Antibody Fv variants against an ArsR-type helix-turn-helix protein

The target is an HTH arsR-type domain-containing protein from Cellulosimicrobium.

Target sequence: MLHALADPSRLAIVHLLTGAERRVVDLTRELGLAQSTVSAHLTTLRDVGVVAVRREGRSSWYRLVRPEVAHLLADAEHVALAP

Starting Fv, with heavy (HC) and light (LC) chains each numbered sequentially: VH: QVQLQQSDAELVKPGASVKISCKASGYTFTDSNIHWAKQKPEQGLEWIGYIDPEDGETKYNEKFKGKATLTADKSSSTAYMQLNSLTSEDSAVYFCKRNGSGHWGQGTTLTVSS VL: DIQMTQSPASLSVSVGETVTITCRASENINGFLAWYQQKQGKSPQLLVYAAHYLADGVPSRFSGSGSGTQYSLKINSLQSEDFGSYYCQHSYDDPSTFGGGTRLEIK

Structure prediction before any mutation:
């Protein structure tokens, strides 16, 4: 888990998922990243149990498994980005 | 703030059609699917279907295929549900709901009466 | 289609009691389950999302639990404003079906 949260883009994804489910297209728009990059980050986060996915139509929707991860994320971001 | 404002109650005769509107505000309309549900008096909620306002993709509960038609107008941020060939069994409150959140319209009461 | 079986259909209880309402899904829904409260004549209001988490403004006497196919809503120390109807809904896959509902009445 901590290793997966040591990436600034993955931290940003977790922040965007706080309080709301989001599609991949919504995350790519907000982050200005390629869809394949966002999808790879979401796969990493899902594999370590940080996010879950559901289908509706042809879209996949992501949520945090635990909304309190935002507090853990803030602490991990501080440690991970320190000089 | 997110708001879903539905059209006013309707009193109609059997065999008619009705079109219920659901105007969205407080978010980007194309970011979420709009779901519709039916509730008869003293009964539970029944899922009708959804529309993706981005491209007009719809999915229906099999029970409502042919009864309900879902559309959306991006320019007015409004979703619509048309109900055809109305009978007394269609008398209910109808709700729209934004997917991915807890926001519901206030409901539209439809009464089908001779 | 994923079927949601909600029980009990109705309950008659007193203020101060503890109530548990259950939903069983016909397939694993991976915690993509919401609980709604509906007062008579009103639209449903979100209580619990993602099976476990309280929506903003919901009192802590409400709690959601469960995983896989089995989910529960618990109301501790029931208050007079808690009477009404309760529904579960999964959002795991299409169609997003509802449980049959539970009517919670004053004994």
């Amino acid at each position: 888990m901590l290793h997966a949260l040591a990436d600034p883009s993955r931290l940003a994804i977790v922040h965007l998922l706080t309080g709301a489910e989001r599609r991949v297209v919504d995350l790519t728009r907000e982050l200005g990243l390629a869809q394949s990059t966002v999808s790879a980050h979401l796969t990493t986060l899902r594999d370590v149990g940080v996010v879950a996915v559901r289908r509706e139509g042809r879209s996949s929707w992501y949520r945090l498994v635990r909304p309190e991860v935002a507090h853990l994320l803030a602490d991990a971001e501080h440690v991970a980005l320190a000089p | 703030q997110v708001q879903l404002q539905q059209s006013d109650a309707e009193l109609v005769k059997p065999g008619a059609s009705v079109k219920i509107s659901c105007k969205a505000s407080g978010y980007t309309f194309t970011d979420s699917n709009i779901h519709w549900a039916k509730q008869k008096p003293e009964q539970g909620l029944e899922w009708i279907g959804y529309i993706d306002p981005e491209d007009g993709e719809t999915k229906y509960n099999e029970k409502f295929k042919g009864k309900a038609t879902l559309t959306a107008d991006k320019s007015s941020s409004t979703a619509y549900m048309q109900l055809n060939s109305l009978t007394s069994e269609d008398s209910a409150v109808y709700f729209c709901k934004r997917n991915g959140s807890g926001h519901w319209g206030q409901g539209t009461t439809l009464t089908v009466s001779s | 289609d994923i079927q949601m079986t909600q029980s009990p259909a109705s309950l008659s209880v007193s203020v101060g009691e503890t109530v548990t309402i259950t939903c069983r899904a016909s397939e694993n829904i991976n915690g993509f389950l919401a609980w709604y409260q509906q007062k008579q004549g009103k639209s449903p209001q979100l209580l619990v999302y993602a099976a476990h988490y309280l929506a903003d403004g919901v009192p802590s006497r409400f709690s959601g639990s469960g995983s896989g196919t089995q989910y529960s809503l618990k109301i501790n120390s029931l208050q007079s404003e808690d009477f009404g109807s309760y529904y579960c809904q999964h959002s795991y896959d299409d169609p997003s079906t509802f449980g049959g509902g539970t009517r919670l009445e004053i004994k």

All structures and binding outcomes here are computed, not measured.

The first mutant is HC Y50→H/LC Y53→R/LC Y92→W. HC Y50 packs against target E56 and hydrogen-bonds to the G57 backbone, LC Y53 rests on target P67, and LC Y92 grazes target R54. Per the model, the trio probably lowers affinity. No reliable pose emerges, so the loss cannot be traced to one change.

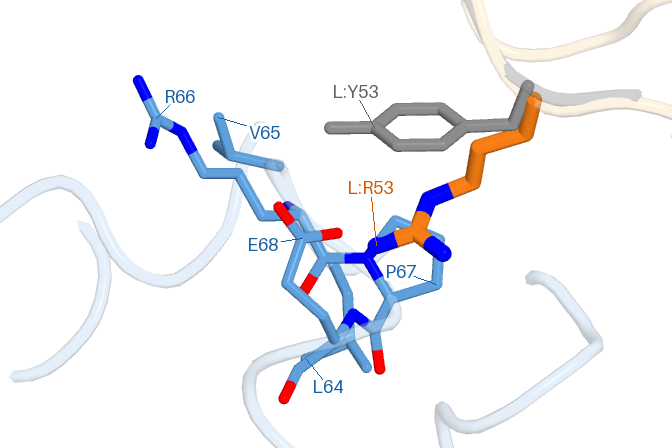
LC Y53→R overlaid on the earlier pose near target V65 to E68, with the old side chain gray, the new one orange and the target blue. In every panel, a dashed line is a polar contact in that particular model; some don't hold up in repeat predictions, and the text doesn't count them.

Next, again on the starting design, is LC Y53→E/LC S91→T. LC Y53 lies on target P67, while LC S91 touches target R54 and hydrogen-bonds to it through the backbone. The prediction: no real change in binding. Both replacements keep those contacts, and LC Y92 settles against R54. The P67 contact apparently needs no aromatic ring.

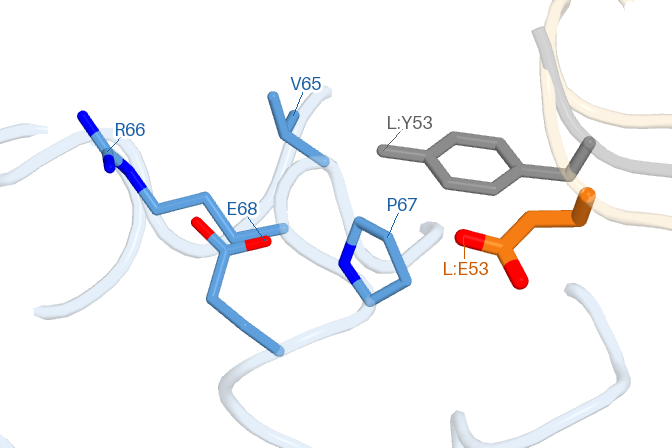
LC Y53→E beside target V65, R66, P67 and E68.

LC A50→W replaces a small CDR-L2 side chain that touches target R63. If this change is made, binding is likely to be far better. The indole packs against target E21, R63 and P67 and hydrogen-bonds to E21. It plausibly covers surface that a methyl group cannot reach, with its NH suiting the carboxylate. Elsewhere, LC Y53 gains a hydrogen bond to target E68, and target R23 trades its bond to the HC D31 backbone for a salt bridge with HC D52. This mutant becomes the incumbent, the best design so far.

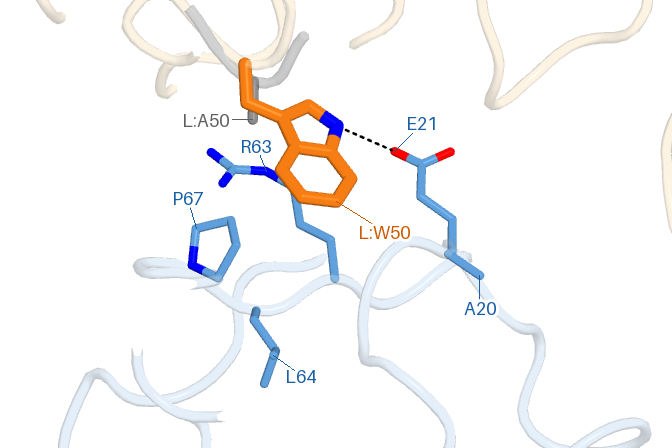
LC A50→W among target A20, E21, R63 and P67.

LC F32→G/LC Y53→T/LC Y92→F alters three aromatics. LC F32 covers target A52, V53, R54 and R63. LC Y53 contacts target V65, P67 and E68, and LC Y92 lies against target R54 and pairs backbones with R55. This mutant is predicted to bind far more weakly than the incumbent. The model cannot place it with confidence. Stripping the broadly packed LC F32 ring is a plausible cause, though it is not isolated.

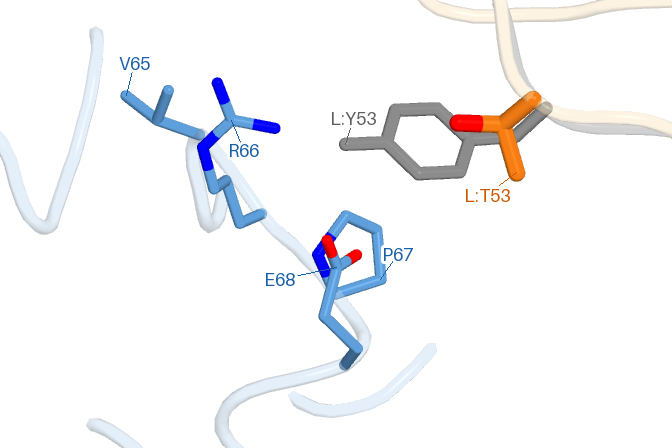
LC Y53→T overlaid on the earlier pose near target V65 to E68.

LC Y92→N/LC D93→T changes the CDR-L3 tyrosine that lies along target R54 and R55, and the aspartate salt-bridged to R55. Once both are in the sequence, affinity is expected to be much lower. LC N92 only brushes the arginines, and LC T93 has no stable contact. LC W50 reaches target A20 but loses its E21 hydrogen bond, as LC Y53 loses its bond to E68. Giving up both ring and charge probably loosens the hold on this basic strand.

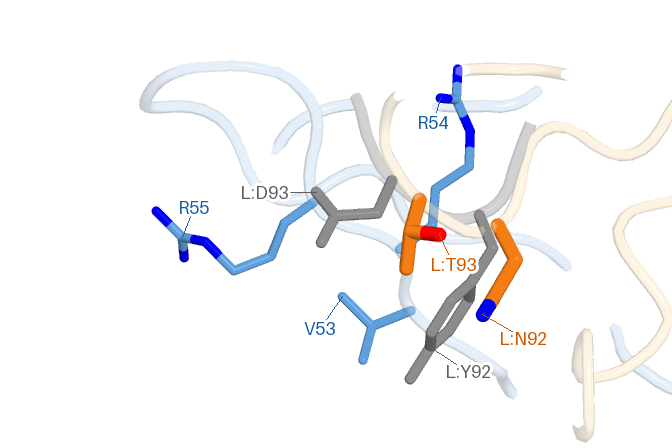
LC Y92→N/LC D93→T facing target V53, R54 and R55.

LC W50→A/LC S91→H removes the indole from target E21, R63 and P67 and enlarges the serine next to target R54. Per the model, this probably lowers affinity sharply. There is no trustworthy pose. Undoing the earlier tryptophan gain could account for much of the drop, leaving the histidine's part unclear.

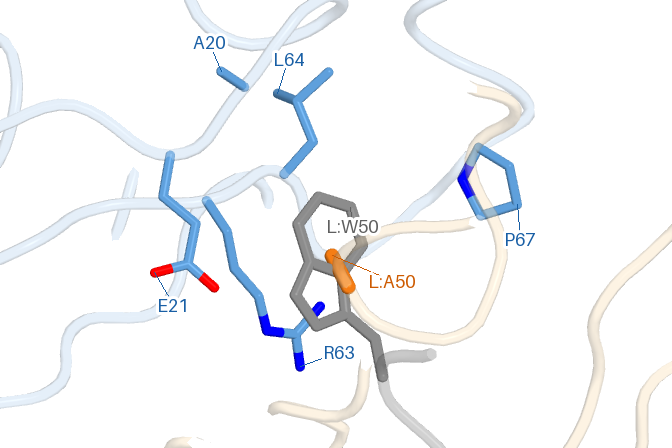
LC W50→A near target A20, E21, R63 and P67.

In the incumbent, the HC T30 backbone hydrogen-bonds to target R23, HC D31 salt-bridges target R29 while sitting near the like-charged D26, and the LC S91 backbone bonds to target R54. HC T30→S/HC D31→K/LC S91→P: a far worse predicted binder. Its pose is unresolved. Lysine may be repelled by the nearby arginines, or proline may distort CDR-L3.

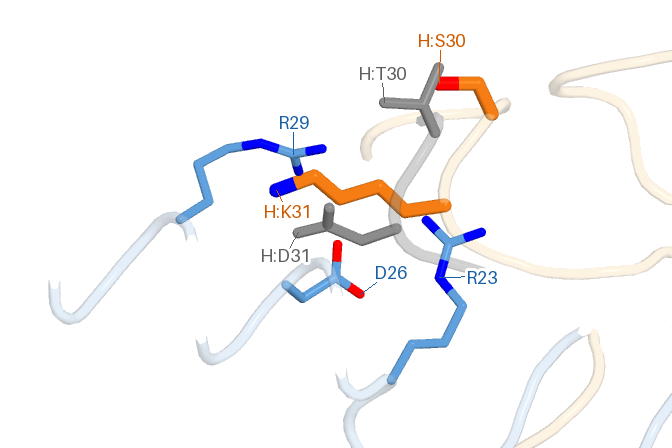
HC T30→S/HC D31→K near target R23, D26 and R29.

LC W50→A/LC D93→E takes the indole off target E21, R63 and P67 and lengthens the acid paired with target R55. With these changes, binding is likely to be far poorer. LC A50 hardly reaches R63, and LC E93 only skims R55 despite keeping the charge. LC Y53 also loses its hydrogen bonds, and new bonds from HC D31 and LC Y49 evidently do not compensate. The result fits a major role for the tryptophan, though the lost salt bridge may contribute.

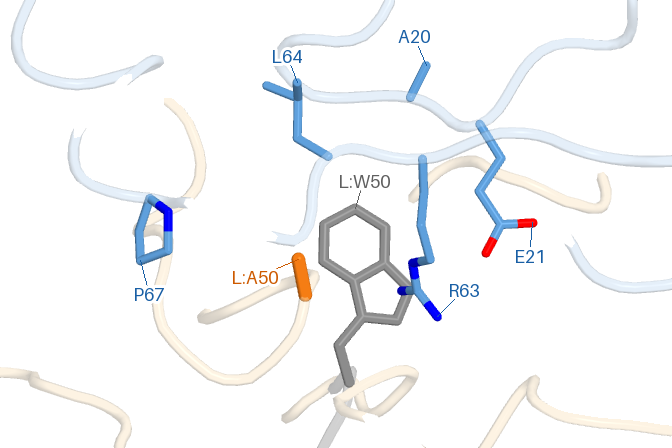
LC W50→A opposite target E21, R63 and P67.

HC D31→Y/LC F32→W replaces the acid near target D26 and R29, and the ring over target A52 to R54 and R63. In the model, this mutant binds more weakly than the incumbent. HC Y31 packs on target D26, R29 and E30 and hydrogen-bonds to E30. LC W32 keeps the old packing and adds a bond to the V53 backbone. However, the R29 salt bridge disappears, along with the light chain's hydrogen bonds to target E21 and E68. Those losses may outweigh the new contacts.

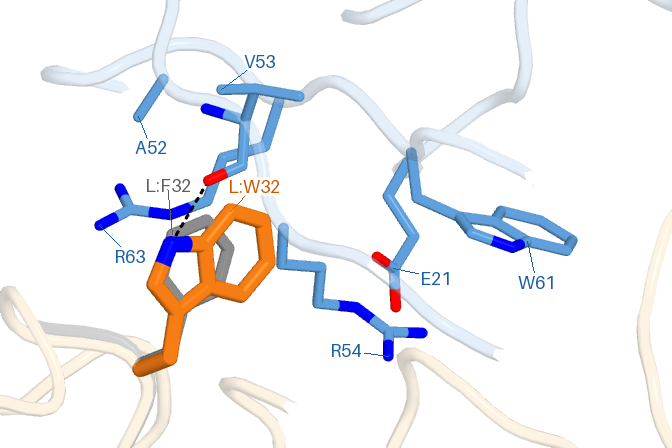
LC F32→W among target A52, V53, R54 and R63.

HC N33→L/LC Y92→N/LC D93→T removes an amide hydrogen-bonded to target E56, along with the CDR-L3 ring and acid that engage target R54 and R55. Once these are in place, predicted affinity is much lower. HC L33 touches E56 but cannot hydrogen-bond to it, both new LC residues make only glancing contact, and LC W50 loses its E21 bond and P67 packing. The LC pair already fares badly alone, so the leucine's cost is unknown.

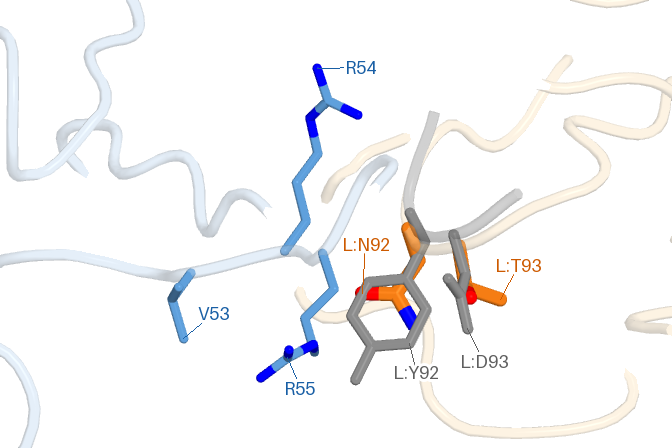
LC Y92→N/LC D93→T alongside target V53, R54 and R55.

HC N99→Q/LC Y53→V changes a CDR-H3 amide bonded to target E56 and the tyrosine contacting target V65, P67 and E68. Per the model, the pair probably leaves affinity about the same. HC Q99 packs against target W61 instead, LC V53 keeps only P67, and LC W50 extends to target G19 and A20. Either the lost hydrogen bonds matter little or the new packing offsets them. The incumbent stays.

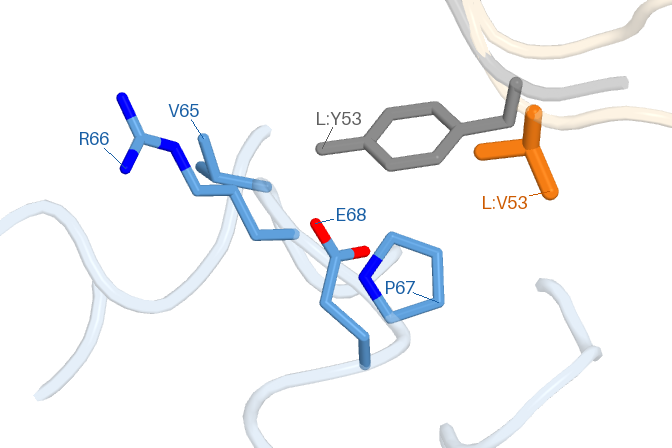
LC Y53→V beside target V65, R66, P67 and E68.

HC S32 lightly touches target W61, and LC N30 bonds to target R63 through its backbone. HC S32→N/LC N30→E: a better predicted binder, and the new incumbent. HC N32 grazes target R23 and W61, and LC E30 keeps the backbone bond. HC D31 regains its backbone bond to R23, and HC N99 packs against target E56 and W61. The direct contacts hardly explain the gain. An extra acid may suit this arginine-rich face, but no new salt bridge appears.

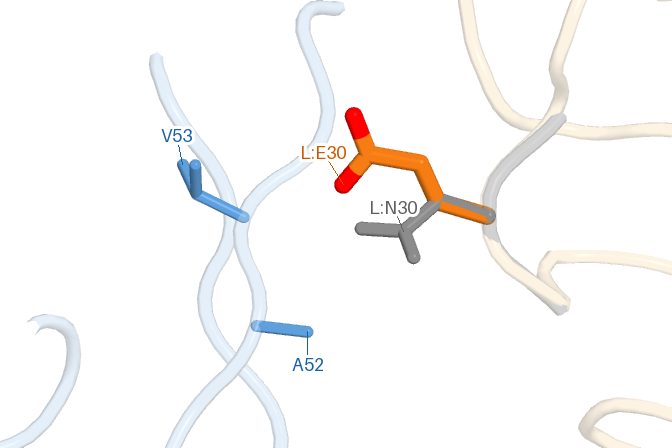
LC N30→E near target A52 and V53.

The next mutant is HC G100→Q/LC Y53→K/LC S91→L. HC G100 scarcely meets target E21, R54 and E56, LC Y53 contacts target P67 and E68, and LC S91 holds target R54. With all three changes, binding is likely to be better. HC Q100 packs against target E21 and W61, whereas LC K53 has no lasting contact and LC L91 only brushes R54 and R55. HC D52 gains a salt bridge to target R58, and HC D31 leaves D26 and R29 while packing against R23. Glutamine filling the space beside glycine is a plausible explanation, but it is not tested alone. All three changes carry forward.

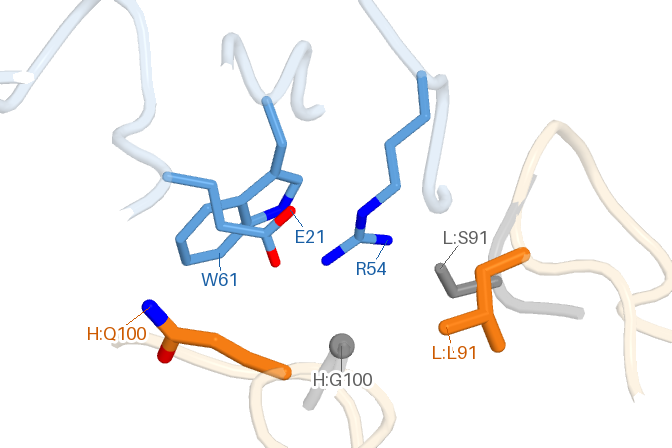
HC G100→Q/LC S91→L near target E21, R54 and W61.

LC D93→S shortens a residue that now packs against target R55 without a salt bridge. This mutant is predicted to bind about as strongly as the incumbent, which is retained. Serine makes only faint contact with R55, suggesting that the acid contributes little in this background.

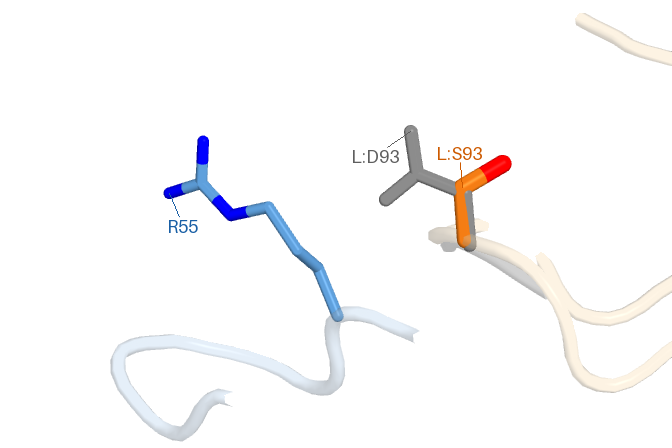
LC D93→S next to target R55.

LC F32→D/LC D94→K replaces the ring over target A52 to R54 and R63, and an aspartate that touches target E56 and bonds to the G57 backbone. Once both are in the sequence, affinity is expected to be far lower. No dependable pose is found. Aspartate probably cannot replace the ring's nonpolar packing, and lysine brings positive charge toward a basic hairpin, but the two effects cannot be separated.

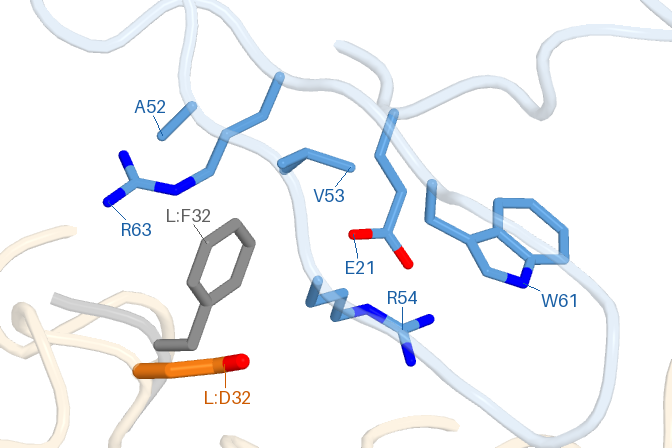
LC F32→D overlaid on the earlier pose near target A52, V53, R54 and R63.

The best design overall carries HC S32→N/HC G100→Q/LC N30→E/LC A50→W/LC Y53→K/LC S91→L. It is predicted to bind far better than the start, with a confidently modelled interface.

Final Fv: VH: QVQLQQSDAELVKPGASVKISCKASGYTFTDNNIHWAKQKPEQGLEWIGYIDPEDGETKYNEKFKGKATLTADKSSSTAYMQLNSLTSEDSAVYFCKRNQSGHWGQGTTLTVSS VL: DIQMTQSPASLSVSVGETVTITCRASENIEGFLAWYQQKQGKSPQLLVYWAHKLADGVPSRFSGSGSGTQYSLKINSLQSEDFGSYYCQHLYDDPSTFGGGTRLEIK

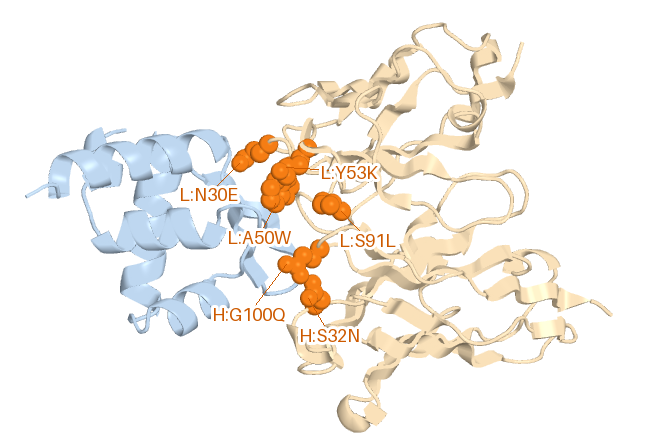
The final complex, with the target pale blue, the binder pale orange and the side chains that differ from the start as orange spheres.

The predictions favor a binder that covers the target's A52 to R63 hairpin and the neighboring G19 to R23 loop. The clearest preference is for tryptophan at LC 50, against target A20, E21 and R63. The best designs also keep phenylalanine at LC 32 over target A52 to R54, and tyrosine at LC 92 along R55. Acids at HC 52, 55 and 57 surround target R58, and HC D31 pairs with R23. Target E56 takes a hydrogen bond from HC H35 and packing from HC N33, HC N99 and LC D94. Glutamine at HC 100, reaching target E21 and W61, accompanies a predicted gain.

LC 53 accepts varied side chains, LC 91 tolerates threonine or leucine, and LC 93 can be serine in the final background. The predictions argue against shrinking LC W50 or LC F32, and against replacing LC Y92 and LC D93 together with small polar residues. Lysine at HC 31 or LC 94 also looks risky near the target's arginines, although each appears only alongside other changes.